Interviewer: A phenylalanine sits on one of the target's helices, with lysine and arginine close by. The target is a bacterial protein annotated as a catalase, and we start from a 68-residue minibinder.

Target sequence: MNSVSRENAVKHFRTVTRHRHEVMKNCFRAGIPLQGLTHDLSKFSIEEFSYGVKYFQGTRSPHEGERDEYGFSYAWMHHKGRNKHHFEYWTDYDPVTRLMSPVKMPLKYVKEMFCDRVAASKIYMKDNYNNGSALAYFMKGKKTRMIHPETSALLEKLLVMLKNKGERKTFAYIRKLRHY

Starting binder: QLSEAQLMSLAPYFLADLIENANDDDDDDAFNIEDFPEEDRPVVRRLMEMLEGMTDEEKEALYRRYQQ

How do they meet?

Designer: That phenylalanine is target F28, contacted by binder Y13, F14, F36 and L47. An acidic binder loop faces target R168, K169, R175, K176 and R178. Structures and outcomes here are all computed rather than measured, with binding changes reflecting how a structure-predicting model judges each mutant's interface. Every substitution is in the binder and is made on the current lead, initially the starting design.

Interviewer: Is the D40L mutant predicted to bind less well than the current lead?

Designer: Yes, much weaker binding is predicted. D40, in helix 2, rests against target L34. Leucine might seem a natural partner there, but the model finds no reliable placement for the mutant. The contacts don't explain why.

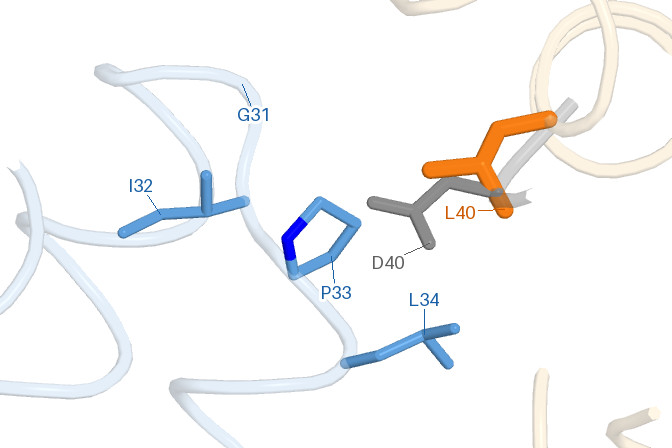
D40L near target P33 and L34, with the old side chain gray, the new one orange and target residues blue. Dashes in these pictures mark polar contacts in a single prediction; a bond that most other predictions lack is treated as absent in the text.

Interviewer: Explain briefly how E34D changes binding.

Designer: It leaves predicted binding about as is. This loop residue hydrogen-bonds to target R178 through its backbone, and the shorter aspartate keeps that bond. We don't carry it forward.

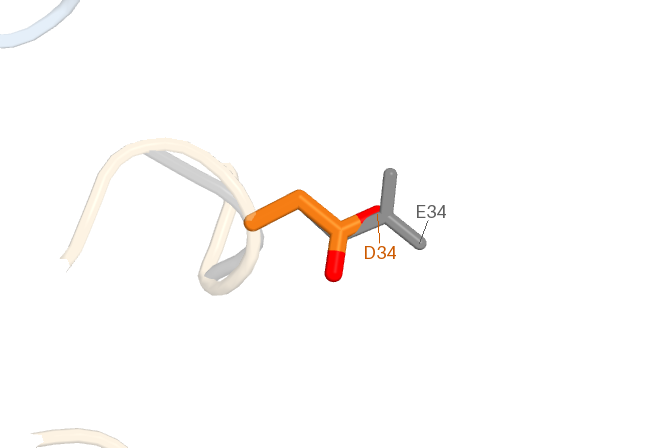
E34D, with no target residue close enough to draw.

Interviewer: Characterise the outcome of Y13N with E20P.

Designer: Severely impaired binding is predicted. In helix 1, Y13 hydrogen-bonds to target H21 and lies against H21, M24, K25 and F28, while E20 forms a salt bridge with target R29 and a backbone hydrogen bond to R168. The mutant has no dependable pose. Losing the ring or putting proline in a helix could each be responsible.

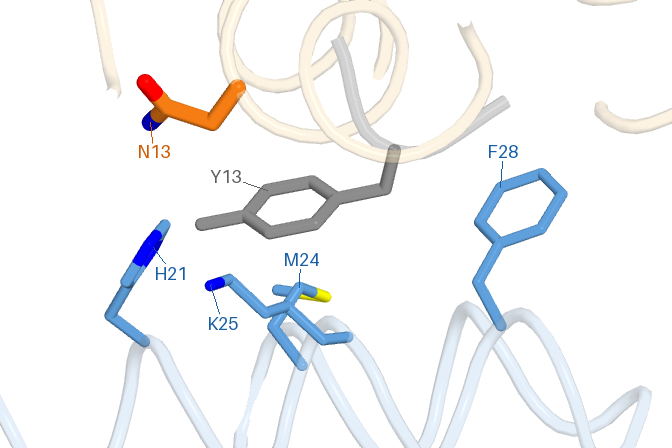
Y13N laid onto the lead's pose, beside target H21, M24, K25 and F28.

Interviewer: Is E34M expected to weaken binding?

Designer: No, comparable binding is expected, and the lead stands. Methionine removes the charge but keeps the backbone bond to target R178. Together with E34D, that suggests this side chain matters little.

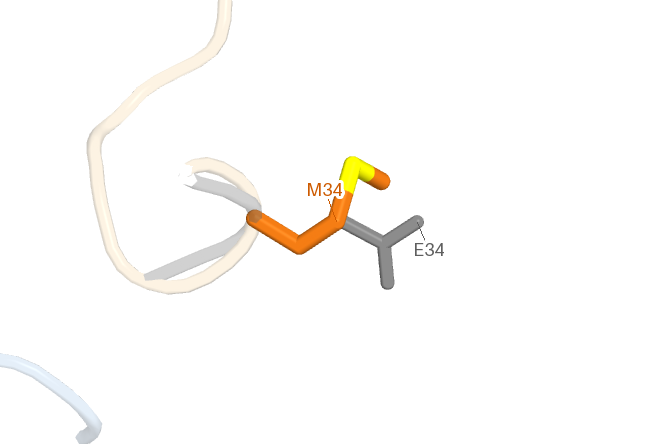
E34M, with no target residue within drawing range.

Interviewer: What does F14S do to binding?

Designer: It sharply erodes predicted binding. F14, in helix 1, presses against target F28, and with serine the model cannot settle on a binding arrangement. A small polar side chain probably leaves that hydrophobic contact unfilled.

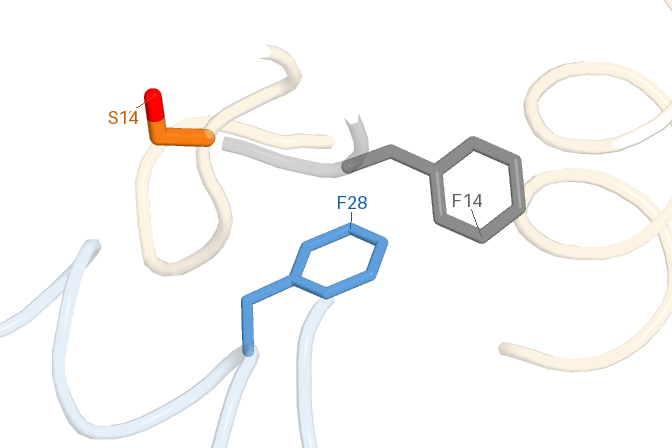
F14S laid onto the lead's pose, next to target F28.

Interviewer: How would you characterise F36R with L47A?

Designer: Greatly impaired binding, by prediction. The loop residue F36 nestles against target F28, G31, P33 and R175, and L47 in helix 2 also meets F28. No trustworthy pose remains. The pair brings positive charge near target arginines and strips hydrophobic bulk from around F28, but we can't apportion the blame.

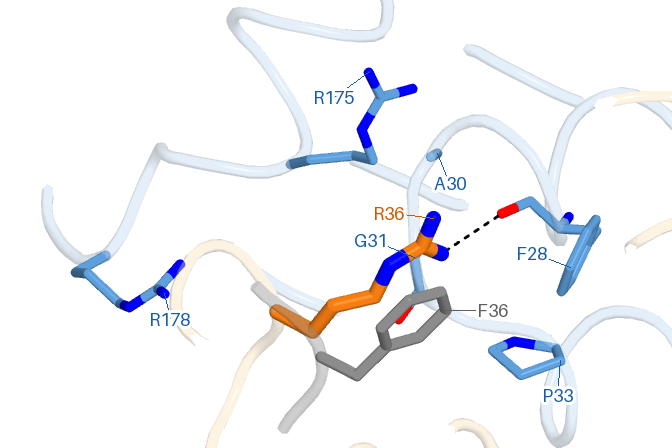
F36R among target F28, G31, P33, R175 and R178.

Interviewer: Is weaker binding predicted for F14M?

Designer: No, similar binding is predicted, so F14 stays. Methionine still contacts target F28. Set beside the serine result, this suggests that the position needs hydrophobic bulk, though not necessarily a ring.

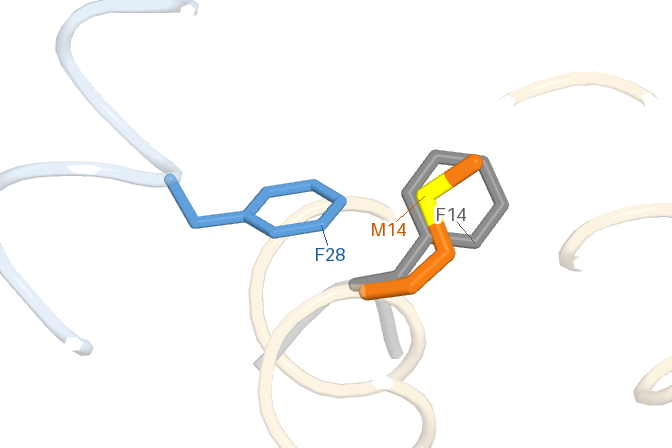
F14M beside target F28.

Interviewer: What do Y13F and Q68N do together?

Designer: They leave modelled binding roughly unchanged, and neither is kept. F13 still lies against target M24, K25 and F28 but loses H21. The terminal Q68 only grazes target H21, and N68 makes no lasting contact. Binder L10 also loses target M24, and binder Y66 its hydrogen bond to target R29, at no evident cost.

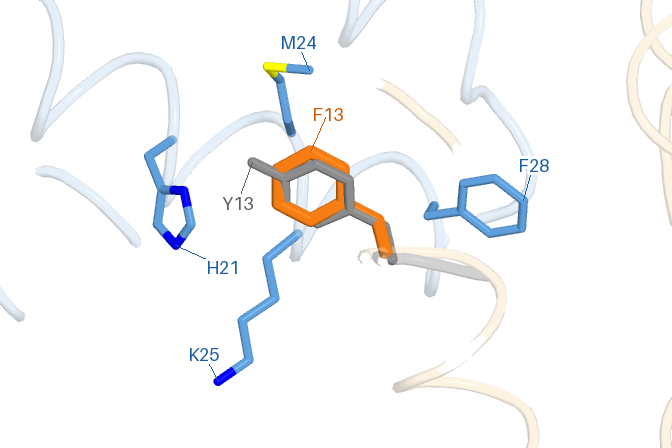
Y13F from the double mutant, with target H21, M24, K25 and F28.

Interviewer: Characterise Y13F alone.

Designer: Essentially unchanged binding is predicted, so the lead stands. The hydrogen bond to target H21 goes, while the ring stays against H21, M24, K25 and F28. Binder L10 again loses target M24, and binder R41 no longer sits near the like-charged target R178. The tyrosine hydroxyl appears dispensable.

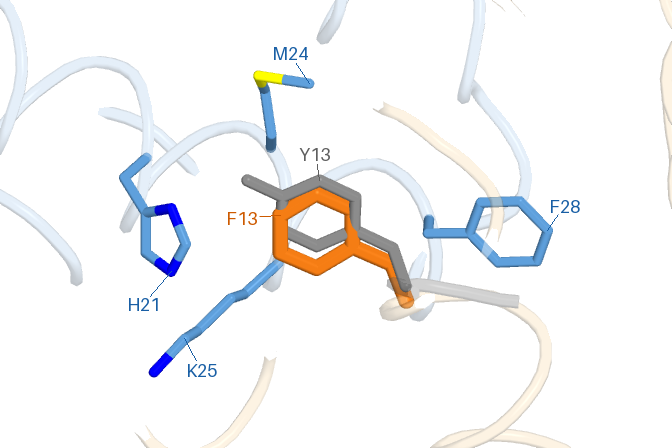
Y13F alone, with target H21, M24, K25 and F28.

Interviewer: Is the mutant with L2W and D40F expected to bind less well than the current lead?

Designer: Yes, far weaker binding is expected. L2, in the opening loop, touches target L34 and L37, and D40 also meets L34. With both enlarged, the placement becomes uncertain. Crowding is possible, though D40L suggests that losing the aspartate could suffice.

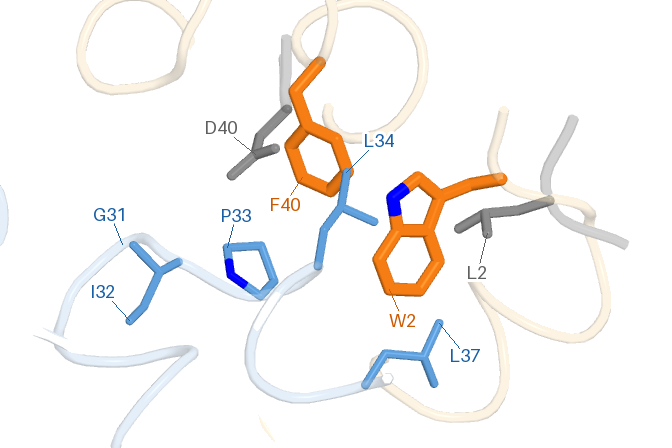
D40F and L2W laid onto the lead's pose, near target P33, L34 and L37.

Interviewer: Explain how Y13H changes binding.

Designer: It erodes predicted binding, and no convincing pose emerges. Histidine is smaller and more polar than tyrosine or phenylalanine. I infer that the patch formed by target M24, F28 and the carbon stem of K25 prefers a larger, more hydrophobic ring.

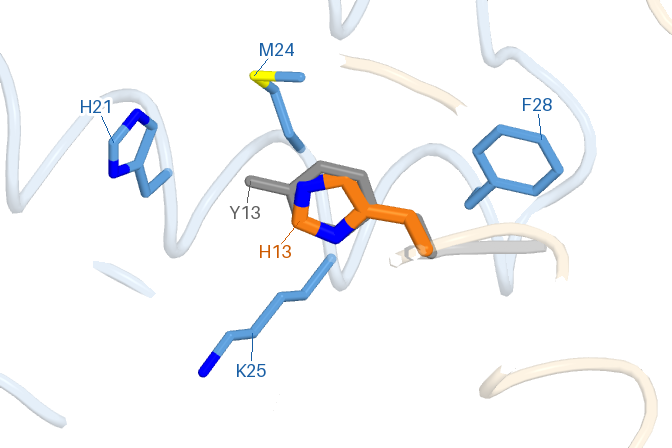
Y13H beside target H21, M24, K25 and F28.

Interviewer: Characterise the outcome of D17F with D24A.

Designer: Improved binding is predicted, and this becomes the current lead. In helix 1, D17 trades its salt bridge to target R175 for a ring lying against F28, R29 and R175. In the loop, D24 gives up packing and a salt bridge with target R168, which alanine only brushes. Binder D29 and D35 gain polar contacts with target R175, while binder F36 loses touch with it. Arginines offer flat faces and carbon stems that could suit a ring, but neither substitution is tested alone.

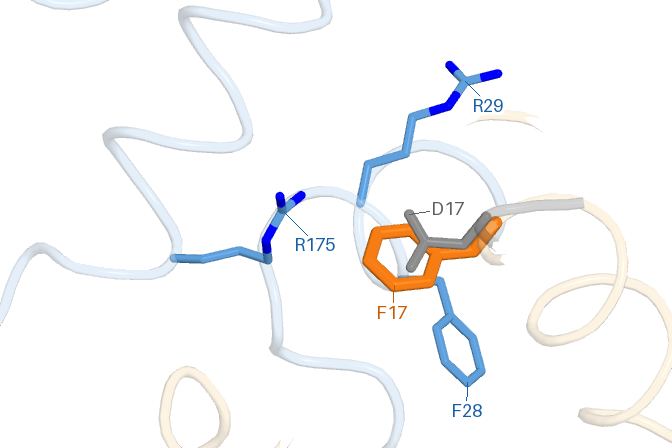
D17F with target F28, R29 and R175.

Interviewer: Is the N21D mutant predicted to bind less well than that lead?

Designer: No, better binding is predicted, and it becomes the current lead. N21, in helix 1, hardly reaches target R168 and R175. Aspartate is about the same size but charged, and forms a salt bridge with R168, which plausibly explains the gain. Binder A24 and D35 also settle against target R168 and K176 respectively, although D35's bridge to R175 and binder Y66's bond to R29 lapse.

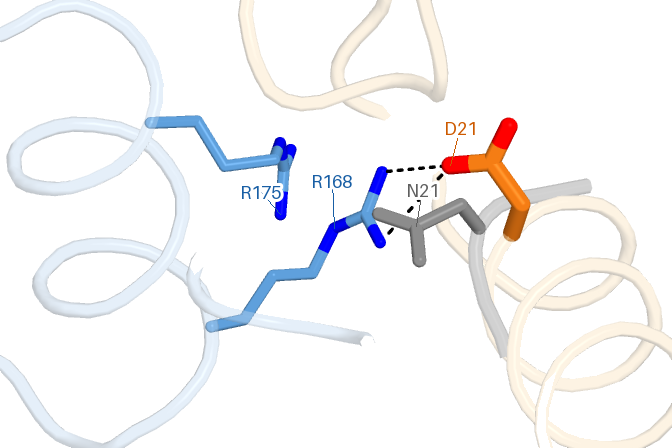
N21D with target R168 and R175.

Interviewer: What does D29V do to binding?

Designer: It weakens predicted binding, so D29 stays. This loop aspartate lies against target R168, K169 and A172, forms a salt bridge with K169 and makes a backbone hydrogen bond to R175. Valine keeps the rest but loses K169 entirely. Binder L2, F17 and D28 also shed contacts. The charge probably helps seat the loop on this basic surface.

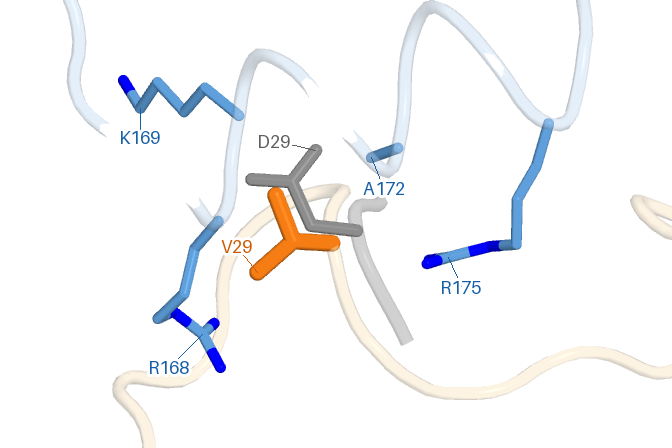
D29V among target R168, K169, A172 and R175.

Interviewer: How would you characterise F14W?

Designer: Strongly impaired binding is predicted. Tryptophan still touches target F28, but binder F36 no longer does. The larger ring may crowd its neighbour away. Position 14 seems to have a size window, with phenylalanine and methionine inside it and serine and tryptophan outside.

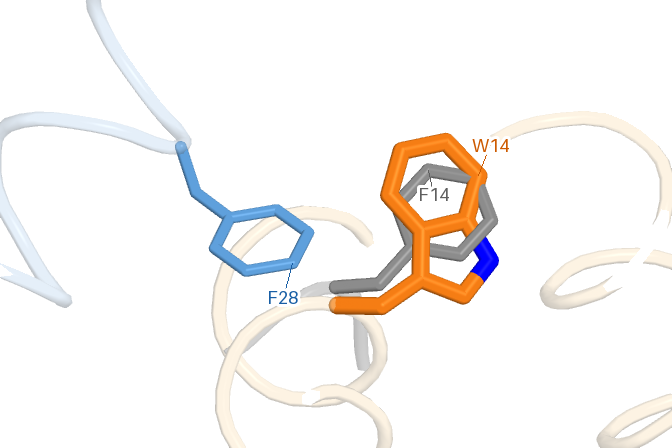
F14W beside target F28.

Interviewer: Is the F36Y mutant expected to bind less well than the current lead?

Designer: No, better binding is expected, and it takes over as the lead. The ring stays against target F28, G31 and P33, regains R175 and adds a hydrogen bond to the backbone of F28. The new hydroxyl probably anchors it without sacrificing packing. Binder D26 gains a salt bridge to target R168, and binder A30 and D35 gain polar contacts with R175. Meanwhile binder L10 loses target M24, F17 loses F28, and E20 loses its bridge to R29.

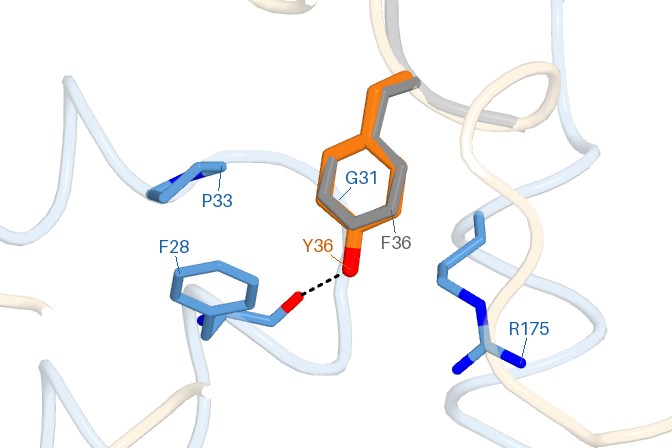
F36Y with target F28, G31, P33 and R175.

Interviewer: Explain briefly how F17Y with R65K changes binding.

Designer: The pair heavily erodes predicted binding and is dropped. Y17 hydrogen-bonds to target R175 but gives up the ring's packing against R29 and R175. In helix 3, R65 only skims target H21, and K65 has no persistent contact. Binder L10 and E20 gain contacts, but A30 loses its bond to target R175 and D35 its bridge to K176. Lost ring packing is a plausible cause, though the two substitutions aren't separated.

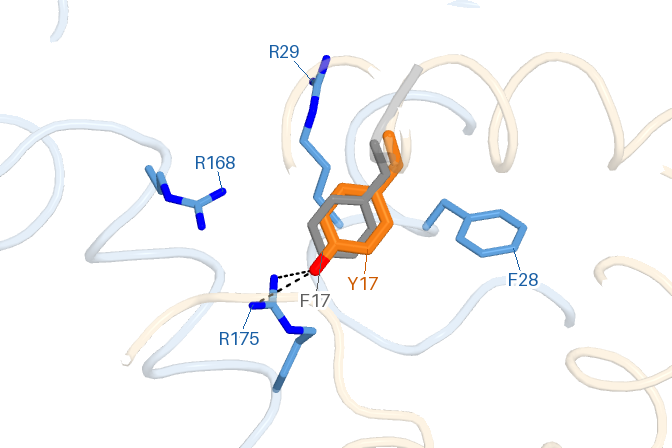
F17Y with target F28, R29, R168 and R175.

Interviewer: Which design comes out best overall?

Designer: The one carrying D17F, N21D, D24A and F36Y. It is predicted to bind far better than the start, with a confidently modelled interface.

Final binder: QLSEAQLMSLAPYFLAFLIEDANADDDDDAFNIEDYPEEDRPVVRRLMEMLEGMTDEEKEALYRRYQQ

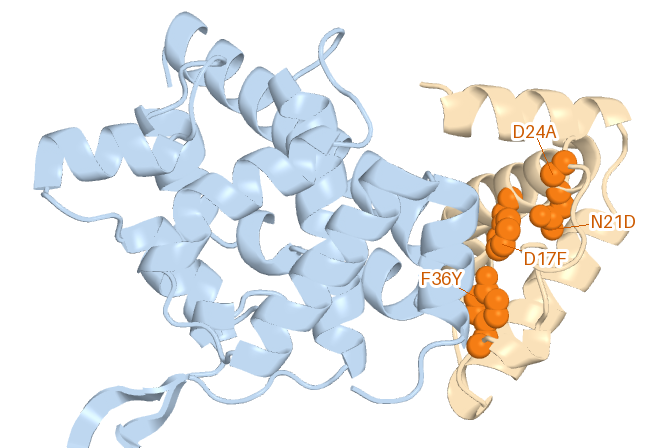
The final complex, with the target pale blue, the binder pale orange and side chains that differ from the start as orange spheres.

Interviewer: What does this target want from a binder?

Designer: The predictions favor a closely fitted hydrophobic cluster around target F28. That means tyrosine or phenylalanine at binder position 13, phenylalanine or methionine at 14, and tyrosine at 36, where it can bond to the target's backbone. L47 belongs to this cluster too. Phenylalanine at 17, against target R29 and R175, is favored alongside alanine at 24, though the evidence for both comes from paired substitutions.

On the basic surface, the predictions favor aspartates at binder 21 and 29, pairing with target R168 and K169. Binder position 34 contributes through its backbone and tolerates different side chains.

They argue against histidine at 13, serine or tryptophan at 14, valine at 29, and hydrophobic replacements for D40, even though it sits beside a target leucine.